# Antibody Fv variants against a Chamaesiphon DUF4926 protein

Target, the DUF4926 domain-containing protein from unclassified Chamaesiphon: MKNPELFDVIELLIDLPAHSLCAGDRGAICEEYGNSQYEVEFTNSDGESIALVALSIDSFVIVWRSASKTWVPIAEKIQAILSALPEDNLSKVFEFARSVHNERISA

Starting Fv, with heavy (H:) and light (L:) chains each numbered sequentially: VH: QVQLKESGPGLVAPSQSLSITCTVSGFSISDYTANWVRQPPEKGLEWLGMIYQAGSKLYNSALKSRLSITKDNSKSQVFLKMNSLQTDDTARYYCAMINFASDEYYWGQGTLVTVSA VL: NIMMTQSPSSLAVSAGEKVTMSCKSSQSLLIPGSDLNLFAWYQQKPGQSPKLLIYWASTRQSGVPDRFTGSGSGTDFTLTINSVQTEDLAVYYCHQFHTGSTFGGGTKLEIK

The predicted pose of the binder on its target:
Amino acid sequence: MKNPELFDVIELLIDLPAHSLCAGDRGAICEEYGNSQYEVEFTNSDGESIALVALSIDSFVIVWRSASKTWVPIAEKIQAILSALPEDNLSKVFEFARSVHNERISA
Amino acid sequence: QVQLKESGPGLVAPSQSLSITCTVSGFSISDYTANWVRQPPEKGLEWLGMIYQAGSKLYNSALKSRLSITKDNSKSQVFLKMNSLQTDDTARYYCAMINFASDEYYWGQGTLVTVSA
Amino acid sequence: NIMMTQSPSSLAVSAGEKVTMSCKSSQSLLIPGSDLNLFAWYQQKPGQSPKLLIYWASTRQSGVPDRFTGSGSGTDFTLTINSVQTEDLAVYYCHQFHTGSTFGGGTKLEIK
Repeated sequence: MKNPELFDVIELLIDLPAHSLCAGDRGAICEEYGNSQYEVEFTNSDGESIALVALSIDSFVIVWRSASKTWVPIAEKIQAILSALPEDNLSKVFEFARSVHNERISA
Repeated sequence: QVQLKESGPGLVAPSQSLSITCTVSGFSISDYTANWVRQPPEKGLEWLGMIYQAGSKLYNSALKSRLSITKDNSKSQVFLKMNSLQTDDTARYYCAMINFASDEYYWGQGTLVTVSA
Repeated sequence: NIMMTQSPSSLAVSAGEKVTMSCKSSQSLLIPGSDLNLFAWYQQKPGQSPKLLIYWASTRQSGVPDRFTGSGSGTDFTLTINSVQTEDLAVYYCHQFHTGSTFGGGTKLEIK
């Protein structure tokens, strides 16, 4: 997975109740700290800043790349999420994926 | 050679505005987070605010209504403006440039601002 | 706002002695899901600008002597000087950059 860059848009994978933010909320990278840590600015629907939060790369997925001005495809987002999961969680994902696949075949 | 130099008015009357310029040489400020910090005589450090690499700004909440921080990457300058000065705003004002990823940190020598009628 | 409380406010020791000073924050300074703390220690010698000693709570800045050790996590942080030298006469400030930025009130170190 490519490293996040300034101005990339990310989507949270975790809840941040101290900031009234939830998994799925989106923000933009505004600082690179090194050690896979980033500062992210979250905005409301009007574009106003509501939080600036330092986050580990494991806490989010990139959804839009500033350098190419492109949205990240769903398969790439899924791969990014999987790369951050421990083996037990990967097994659960595999079981679900197999179930979805089996439903398609039975049609 | 890296150098940060704060340039300010020295003496300001109460209720007036303060403008300080931090001029940087030896590196590109676009790669750094810029901070303004002040220190009243014989007292501790007080953070005023910052401007992130991407341009987002954050201010000390107690002072936010009086502060404005901007930068001009092409001129290698960072600006502090502070309104409605009072005598307890007398302090040495520092700029500091930080790049956490490259482990680089620079502080200016500070410029003394005295607020006196 | 995150409050930073340093203790003691001052201390005096003889050269060669071990010094420990404390900083407590009103909130955790950990990055969510991480063991990294948005916390630093600064040294300010008389008449000088502040100098960064330690960042990420325990990482020494380049050129900082090994006698300076930062430790702690979350809300409790410690700076230790493991054989104080006369040039260590300074005020030491803790600094959080987790939410905005806050300096502690400082610990003044004097050498007897």

All structures and outcomes here come from computational prediction, not from measurement.

## H:F100P + L:S34V

H:Phe100 in CDR-H3 rests against target Tyr33, while L:Ser34 in CDR-L1 only grazes target Gln37. In the predictions, replacing both appears to compromise binding severely, and the starting design remains the current lead. The variant has no reliable bound structure. Proline restricts the backbone and may distort CDR-H3, but the valine could also contribute.

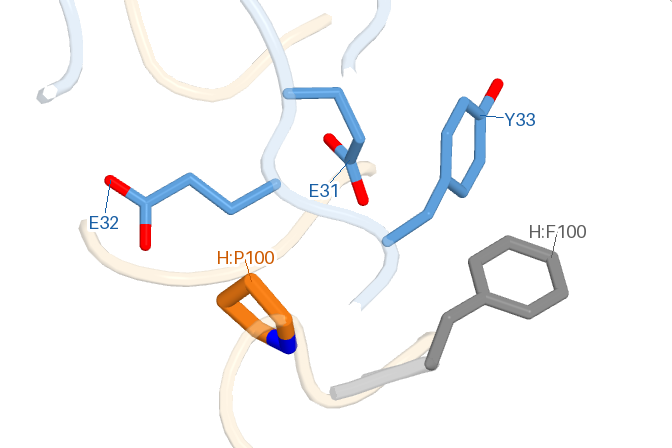
H:F100P overlaid on the starting pose near target Glu31, Glu32 and Tyr33, with the old side chain gray, the new one orange and target residues blue. Here and below, any dashes link polar atoms that lie close in one sampled model; the text follows the consensus of the predictions, so the two can differ.

## H:Q53H + H:S56F

In CDR-H2, H:Gln53 touches target Leu6 and Glu31, with a backbone hydrogen bond to the latter, and H:Ser56 hydrogen-bonds to target Glu41. The predicted effect is reduced target engagement relative to the current lead. The model cannot place this variant with confidence. Two rings entering the same short loop may crowd it.

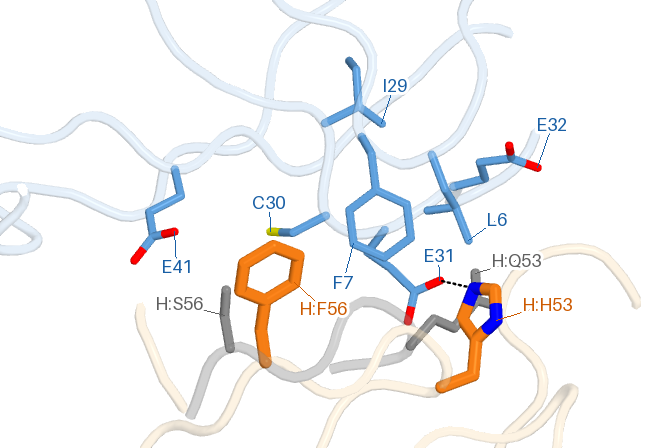
H:Q53H + H:S56F with target Leu6, Cys30, Glu31 and Glu41.

## H:T33V + L:S34F

H:Thr33 in CDR-H1 hydrogen-bonds to target Glu31, and L:Ser34 lies at the edge of target Gln37. This variant is dropped, as it is predicted to bind far worse. Its placement is uncertain. Valine has threonine's shape but no hydroxyl, which could leave the glutamate without a partner, and phenylalanine adds considerable bulk to CDR-L1.

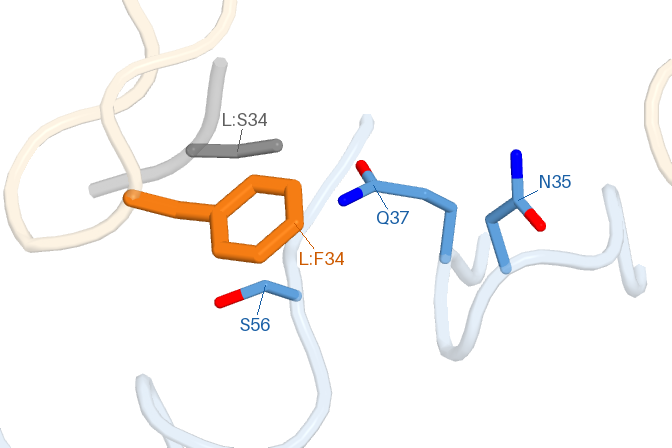
L:S34F with target Asn35, Gln37 and Ser56.

## H:Y52D + L:L36I

H:Tyr52 in CDR-H2 lies across target Cys30, Glu31, Glu39 and Leu52 and hydrogen-bonds to Glu39. L:Leu36 in CDR-L1 leans on target Gln37. When both replacements are introduced, the modelled complex is much weaker, and no dependable pose emerges. Aspartate gives up the broad ring and would bring negative charge near two glutamates, making it the likelier cause.

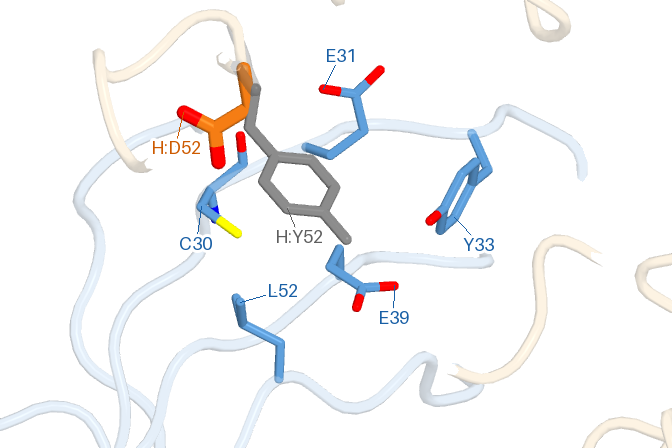
H:Y52D overlaid on the starting pose near target Cys30, Glu31, Glu39 and Leu52.

## H:Y52T + L:L38N

This variant replaces the same tyrosine along with L:Leu38, a CDR-L1 residue that brushes target Tyr33 and Ala54. Predicted affinity falls sharply, and the binding geometry is unresolved. Threonine is uncharged but probably too short to cover the tyrosine's patch. Asparagine also removes a hydrophobic side chain beside target Tyr33.

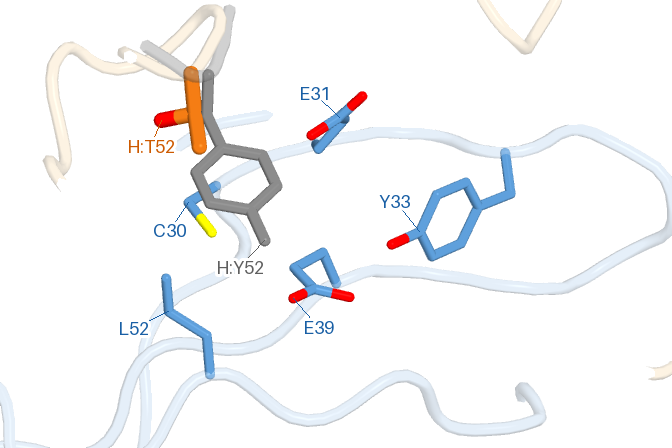
H:Y52T with target Cys30, Glu31, Glu39 and Leu52.

## H:Y52E + H:A101S

Here the replacement of H:Tyr52, with its Glu39 hydrogen bond, is paired with one at H:Ala101 in CDR-H3, whose backbone bonds to that of target Tyr33. If both are applied, binding is expected to go down steeply. The model gives no trustworthy complex. Serine could in principle keep a backbone bond, so suspicion falls on placing glutamate beside target Glu31 and Glu39.

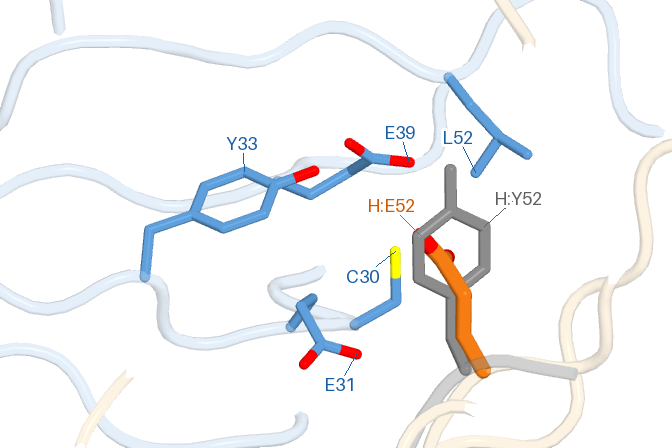
H:Y52E with target Cys30, Glu31, Glu39 and Leu52.

## H:L58I + L:S34L

H:Leu58 in CDR-H2 makes a hydrophobic contact with target Leu52, while L:Ser34 has only its marginal contact with target Gln37. By the calculations, this pair appears to compromise binding heavily, leaving no credible pose. The original contacts do not explain so large a loss. Every larger residue tried at L:34 so far accompanies a steep decline, though always alongside another replacement.

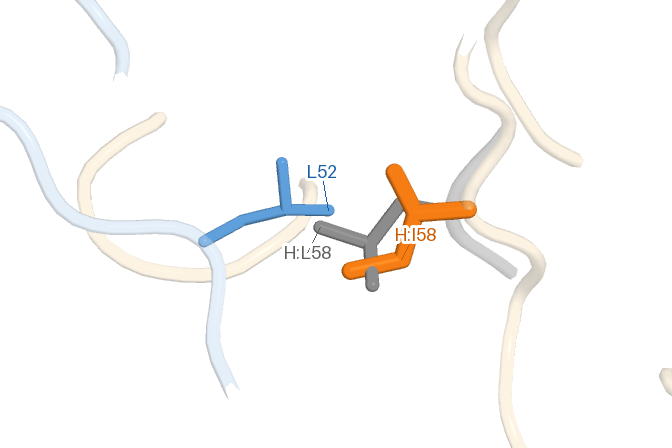
H:L58I with target Leu52.

## H:S56V + L:L36Y

H:Ser56 offers its hydroxyl to target Glu41, and L:Leu36 sits against target Gln37. Predicted target engagement is improved, and this variant becomes the current lead.

H:Val56 trades the hydrogen bond for packing against target Cys30, Glu41 and Leu52, while L:Tyr36 covers Asn35 as well as Gln37. Elsewhere, H:Phe100 gains contact with target Glu31, and L:Pro32 loses target Leu16. Both new side chains cover more surface, which plausibly explains the gain, although their shares cannot be separated.

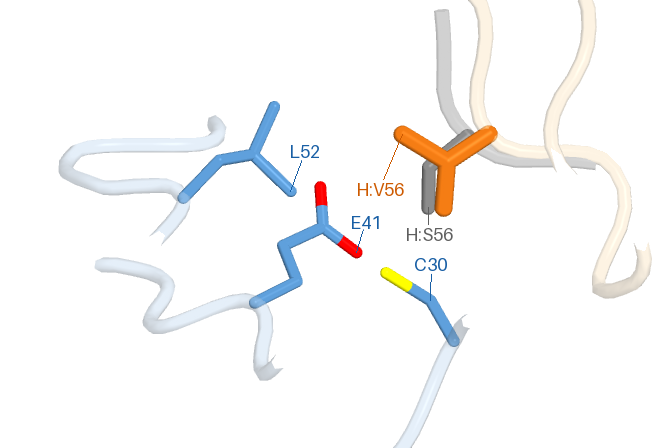
H:S56V with target Cys30, Glu41 and Leu52.

## H:A101L + L:Y36R

In the current lead, H:Ala101 only skims target Glu32, Tyr33 and Gly34, and L:Tyr36 covers target Asn35 and Gln37. The prediction is essentially no gain and no loss, so the current lead stays.

H:Leu101 reaches target Glu32. L:Arg36 keeps the tyrosine's contacts and hydrogen-bonds to Gln37 and the backbone of Tyr33 and Gly34. However, H:Gln53 loses its packing against target Glu31, and L:Phe97 leaves target Tyr33. These losses, and the cost of immobilizing flexible side chains, may offset the new bonds.

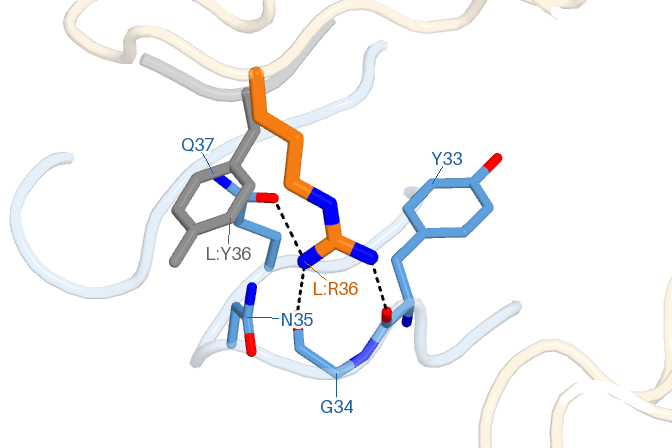
L:Y36R with target Tyr33, Gly34, Asn35 and Gln37.

## L:G33N + L:F97Y

L:Gly33 in CDR-L1 has no steady target contact, and L:Phe97 in CDR-L3 rests against target Tyr33. With both replacements, the modelled complex is much tighter, and the variant becomes the current lead.

L:Asn33 lightly touches target Ile14 and Ser59, and L:Tyr97 keeps the aromatic contact. L:Pro32 regains target Leu16, while H:Gln53 loses its packing against target Glu31. Such small changes do not account for the size of the gain. Replacing glycine may steady CDR-L1, and tyrosine may suit a partly exposed site.

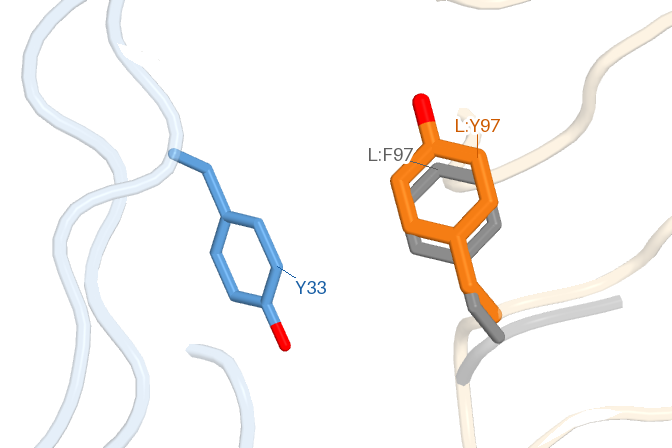
L:F97Y with target Tyr33.

## H:T33A + H:Y52F

H:Thr33 hydrogen-bonds to target Glu31, and H:Tyr52 does so to Glu39 while covering Cys30, Glu31 and Leu52. When these replacements are made, predicted affinity slips, and neither is kept.

H:Phe52 preserves the ring's packing, but H:Ala33 only grazes Glu31, and both hydrogen bonds disappear. H:Gln53 and H:Ala101 gain backbone bonds to the target, while H:Phe100 loses target Glu31 and Tyr33. Removing two hydroxyls from an acidic patch is a plausible cause, though neither is tested alone.

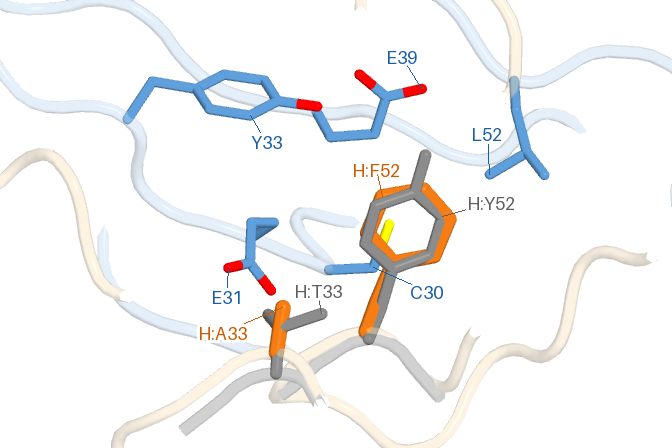
H:T33A + H:Y52F with target Cys30, Glu31, Tyr33 and Glu39.

## H:A54Y + L:S34H

H:Ala54 in CDR-H2 nestles against target Phe7 and Cys30 and bonds backbone to backbone with Cys30. L:Ser34 still just brushes target Gln37. With both replaced, binding is expected to go down drastically, and the model finds no convincing placement. A tyrosine probably cannot fit where the two backbones approach so closely, and histidine again enlarges L:34.

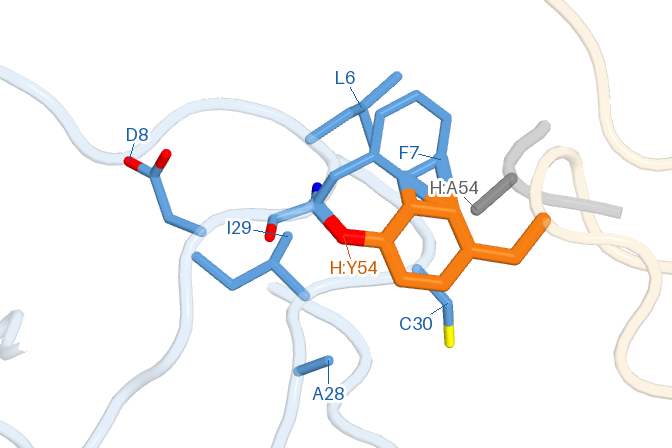
H:A54Y with target Leu6, Phe7, Ile29 and Cys30.

## H:F100Q + L:P32V

H:Phe100 lies against target Glu31 and Tyr33, and L:Pro32 in CDR-L1 against target Leu16. According to the model, these replacements appear to boost binding, and both pass into the current lead.

H:Gln100 exchanges ring packing for a hydrogen bond to the backbone of target Tyr33. L:Val32 makes only glancing contacts with target Ile14, Leu16, Ala54, Leu55 and Ser59. H:Gln53 gains a backbone bond to target Cys30 and again touches Glu31, so better seating of CDR-H2 may contribute. Since H:100 can do without a ring, the earlier proline may have been a backbone problem.

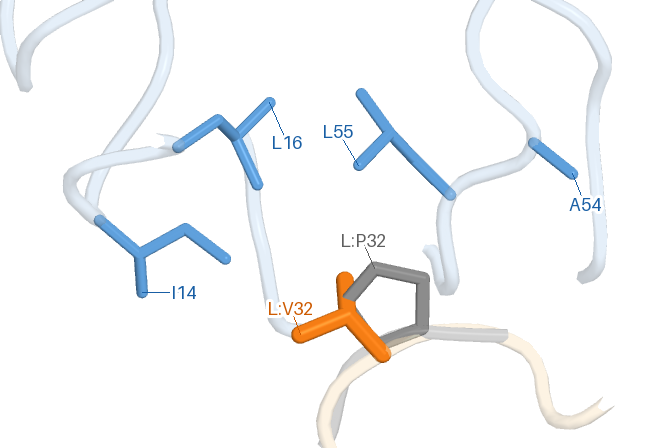
L:P32V with target Ile14, Leu16, Ala54 and Leu55.

## H:V56S + L:Y36D

H:Val56 sits among target Cys30, Glu41 and Leu52, and L:Tyr36 spans target Asn35 and Gln37. Computed target engagement is reduced relative to the current lead, which is retained.

H:Ser56 restores the hydrogen bond to Glu41, and L:Asp36 forms one to Gln37, but both give up their packing. Despite a few new light-chain contacts, H:Gln53 loses its hold on target Cys30 and Glu31. Surface coverage seems to matter more at this pair of positions than hydrogen bonds from short side chains.

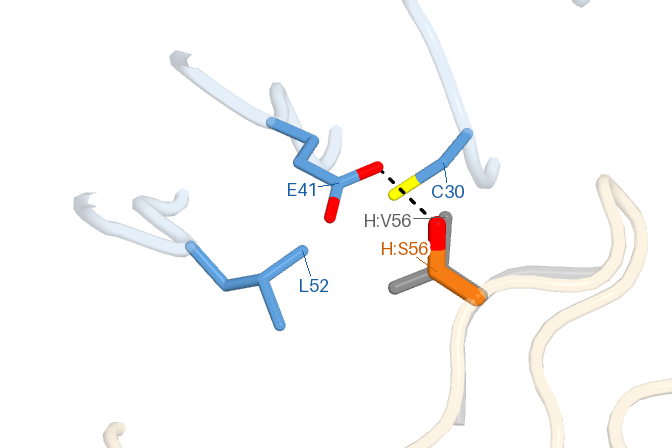
H:V56S with target Cys30, Glu41 and Leu52.

## H:Y52N + L:L38F

In the current lead, H:Tyr52 covers target Cys30, Glu31, Glu39 and Leu52, now without the Glu39 hydrogen bond, and L:Leu38 presses against target Tyr33. This variant is predicted to bind far worse and is discarded.

L:Phe38 keeps Tyr33 and adds target Ala54, but H:Asn52 reaches only Cys30, bonding to its backbone. Neighboring H:Gln53 loses target Cys30 and Glu31. The pattern suggests that the tyrosine both covers the target and supports its own loop.

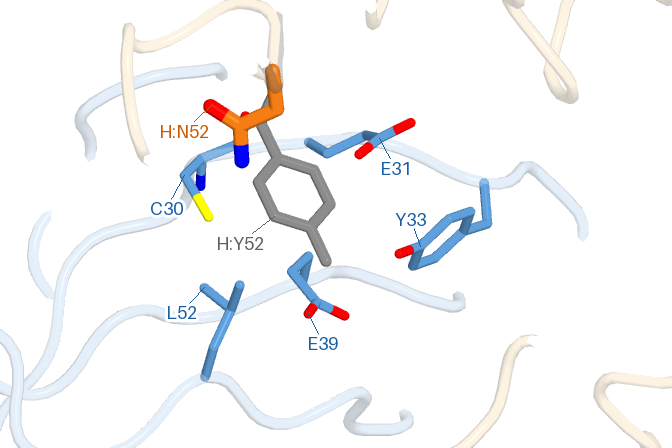
H:Y52N with target Cys30, Glu31, Glu39 and Leu52.

## H:Y52L + H:Q100R

This variant replaces H:Tyr52, spread over the same target patch, and H:Gln100, which bonds to the backbone of target Tyr33. The modelled complex is weaker, so the current lead stands.

H:Leu52 touches only Cys30, and H:Arg100 lies against Tyr33 without the hydrogen bond. H:Gln53 loses its backbone bonds to target Cys30 and Glu31. Hydrophobicity alone appears insufficient at H:52, and arginine finds no salt bridge despite the nearby glutamates.

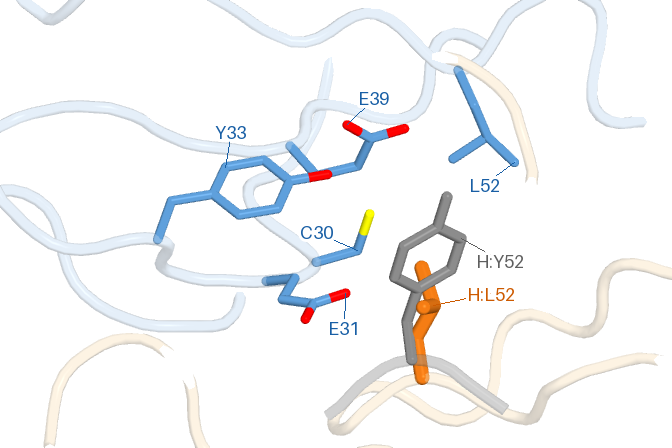
H:Y52L with target Cys30, Glu31, Glu39 and Leu52.

## H:Y52Q + H:A54F

H:Tyr52 and H:Ala54 both contact target Cys30, the tyrosine extending to Glu31, Glu39 and Leu52 and the alanine to Phe7. With both replaced, predicted affinity drops steeply, and the variant is set aside.

H:Gln52 touches Cys30 and hydrogen-bonds to Glu31. H:Phe54 meets target Leu6 and Phe7 but loses the backbone bond to Cys30, and H:Gln53 also detaches from Cys30 and Glu31. The larger residue at H:54 probably pushes the loop away, compounding the loss of the tyrosine.

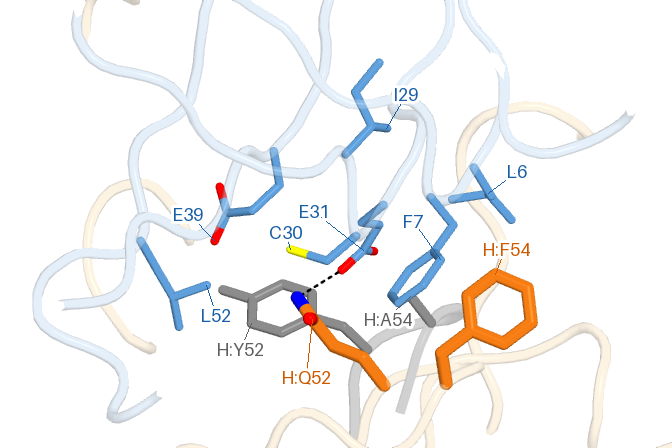
H:Y52Q + H:A54F with target Leu6, Phe7, Cys30 and Glu31.

## L:Y36F + L:Y97E

L:Tyr36 lies over target Asn35 and Gln37, and L:Tyr97 against target Tyr33. If both replacements are applied, binding is expected to go down, so the current lead is unchanged.

L:Phe36 keeps the tyrosine's contacts, whereas L:Glu97 loses Tyr33 and sits close to the like-charged target Glu31. H:Gln53 and H:Gln100 lose hydrogen bonds to the target, and H:Val56 loses target Cys30. Charge repulsion and the missing ring at L:97 are the likelier causes.

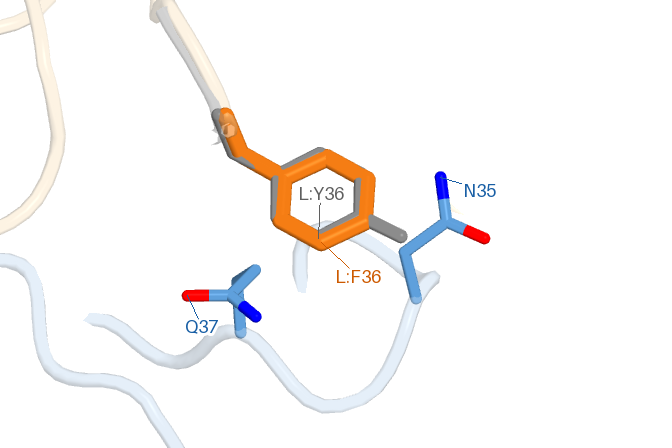
L:Y36F with target Asn35 and Gln37.

## Final design

The best design overall carries H:S56V + H:F100Q + L:P32V + L:G33N + L:L36Y + L:F97Y. It is predicted to bind far better than the starting Fv, and its interface is modelled with confidence.

Final sequence: VH: QVQLKESGPGLVAPSQSLSITCTVSGFSISDYTANWVRQPPEKGLEWLGMIYQAGVKLYNSALKSRLSITKDNSKSQVFLKMNSLQTDDTARYYCAMINQASDEYYWGQGTLVTVSA VL: NIMMTQSPSSLAVSAGEKVTMSCKSSQSLLIVNSDYNLFAWYQQKPGQSPKLLIYWASTRQSGVPDRFTGSGSGTDFTLTINSVQTEDLAVYYCHQYHTGSTFGGGTKLEIK

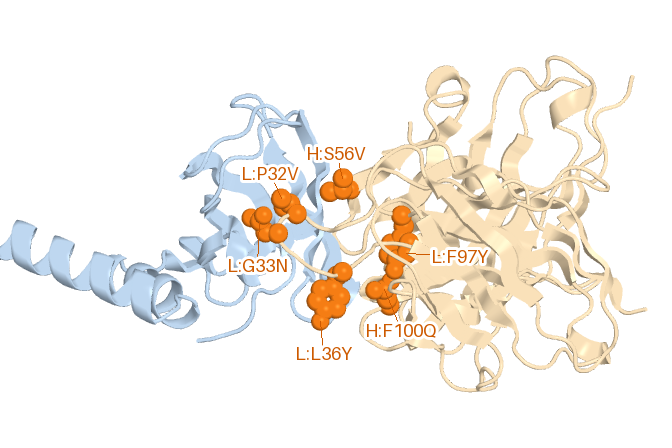
The final complex, with the target pale blue, the binder pale orange and the side chains that differ from the start as orange spheres.

## What this target wants from a binder

The predictions favor a binder that grips the target strand from Cys30 to Tyr33 through backbone hydrogen bonds, supplied here by H:Gln53, H:Ala54, H:Gln100 and H:Ala101. They favor tyrosine at H:52 to cover target Cys30, Glu31, Glu39 and Leu52, and a hydroxyl at H:33 for Glu31. H:54 is best kept small, with compact hydrophobic residues at H:56 and H:58 against target Leu52.

On the light chain, the favored arrangement surrounds target Tyr33 with L:Leu38, L:Trp56 and L:Tyr97. L:Ile31 covers target Gln37, Ala54 and Leu55, and a large residue at L:36, tyrosine or possibly arginine, spans Asn35 and Gln37. L:Val32 and L:Asn33 accompany predicted gains despite little direct contact.

The predictions disfavor acidic residues near target Glu31 and Glu39, non-aromatic residues at H:52, rings at H:54, proline at H:100 and larger residues at L:34. Every variant changes two positions, so each individual preference remains an inference.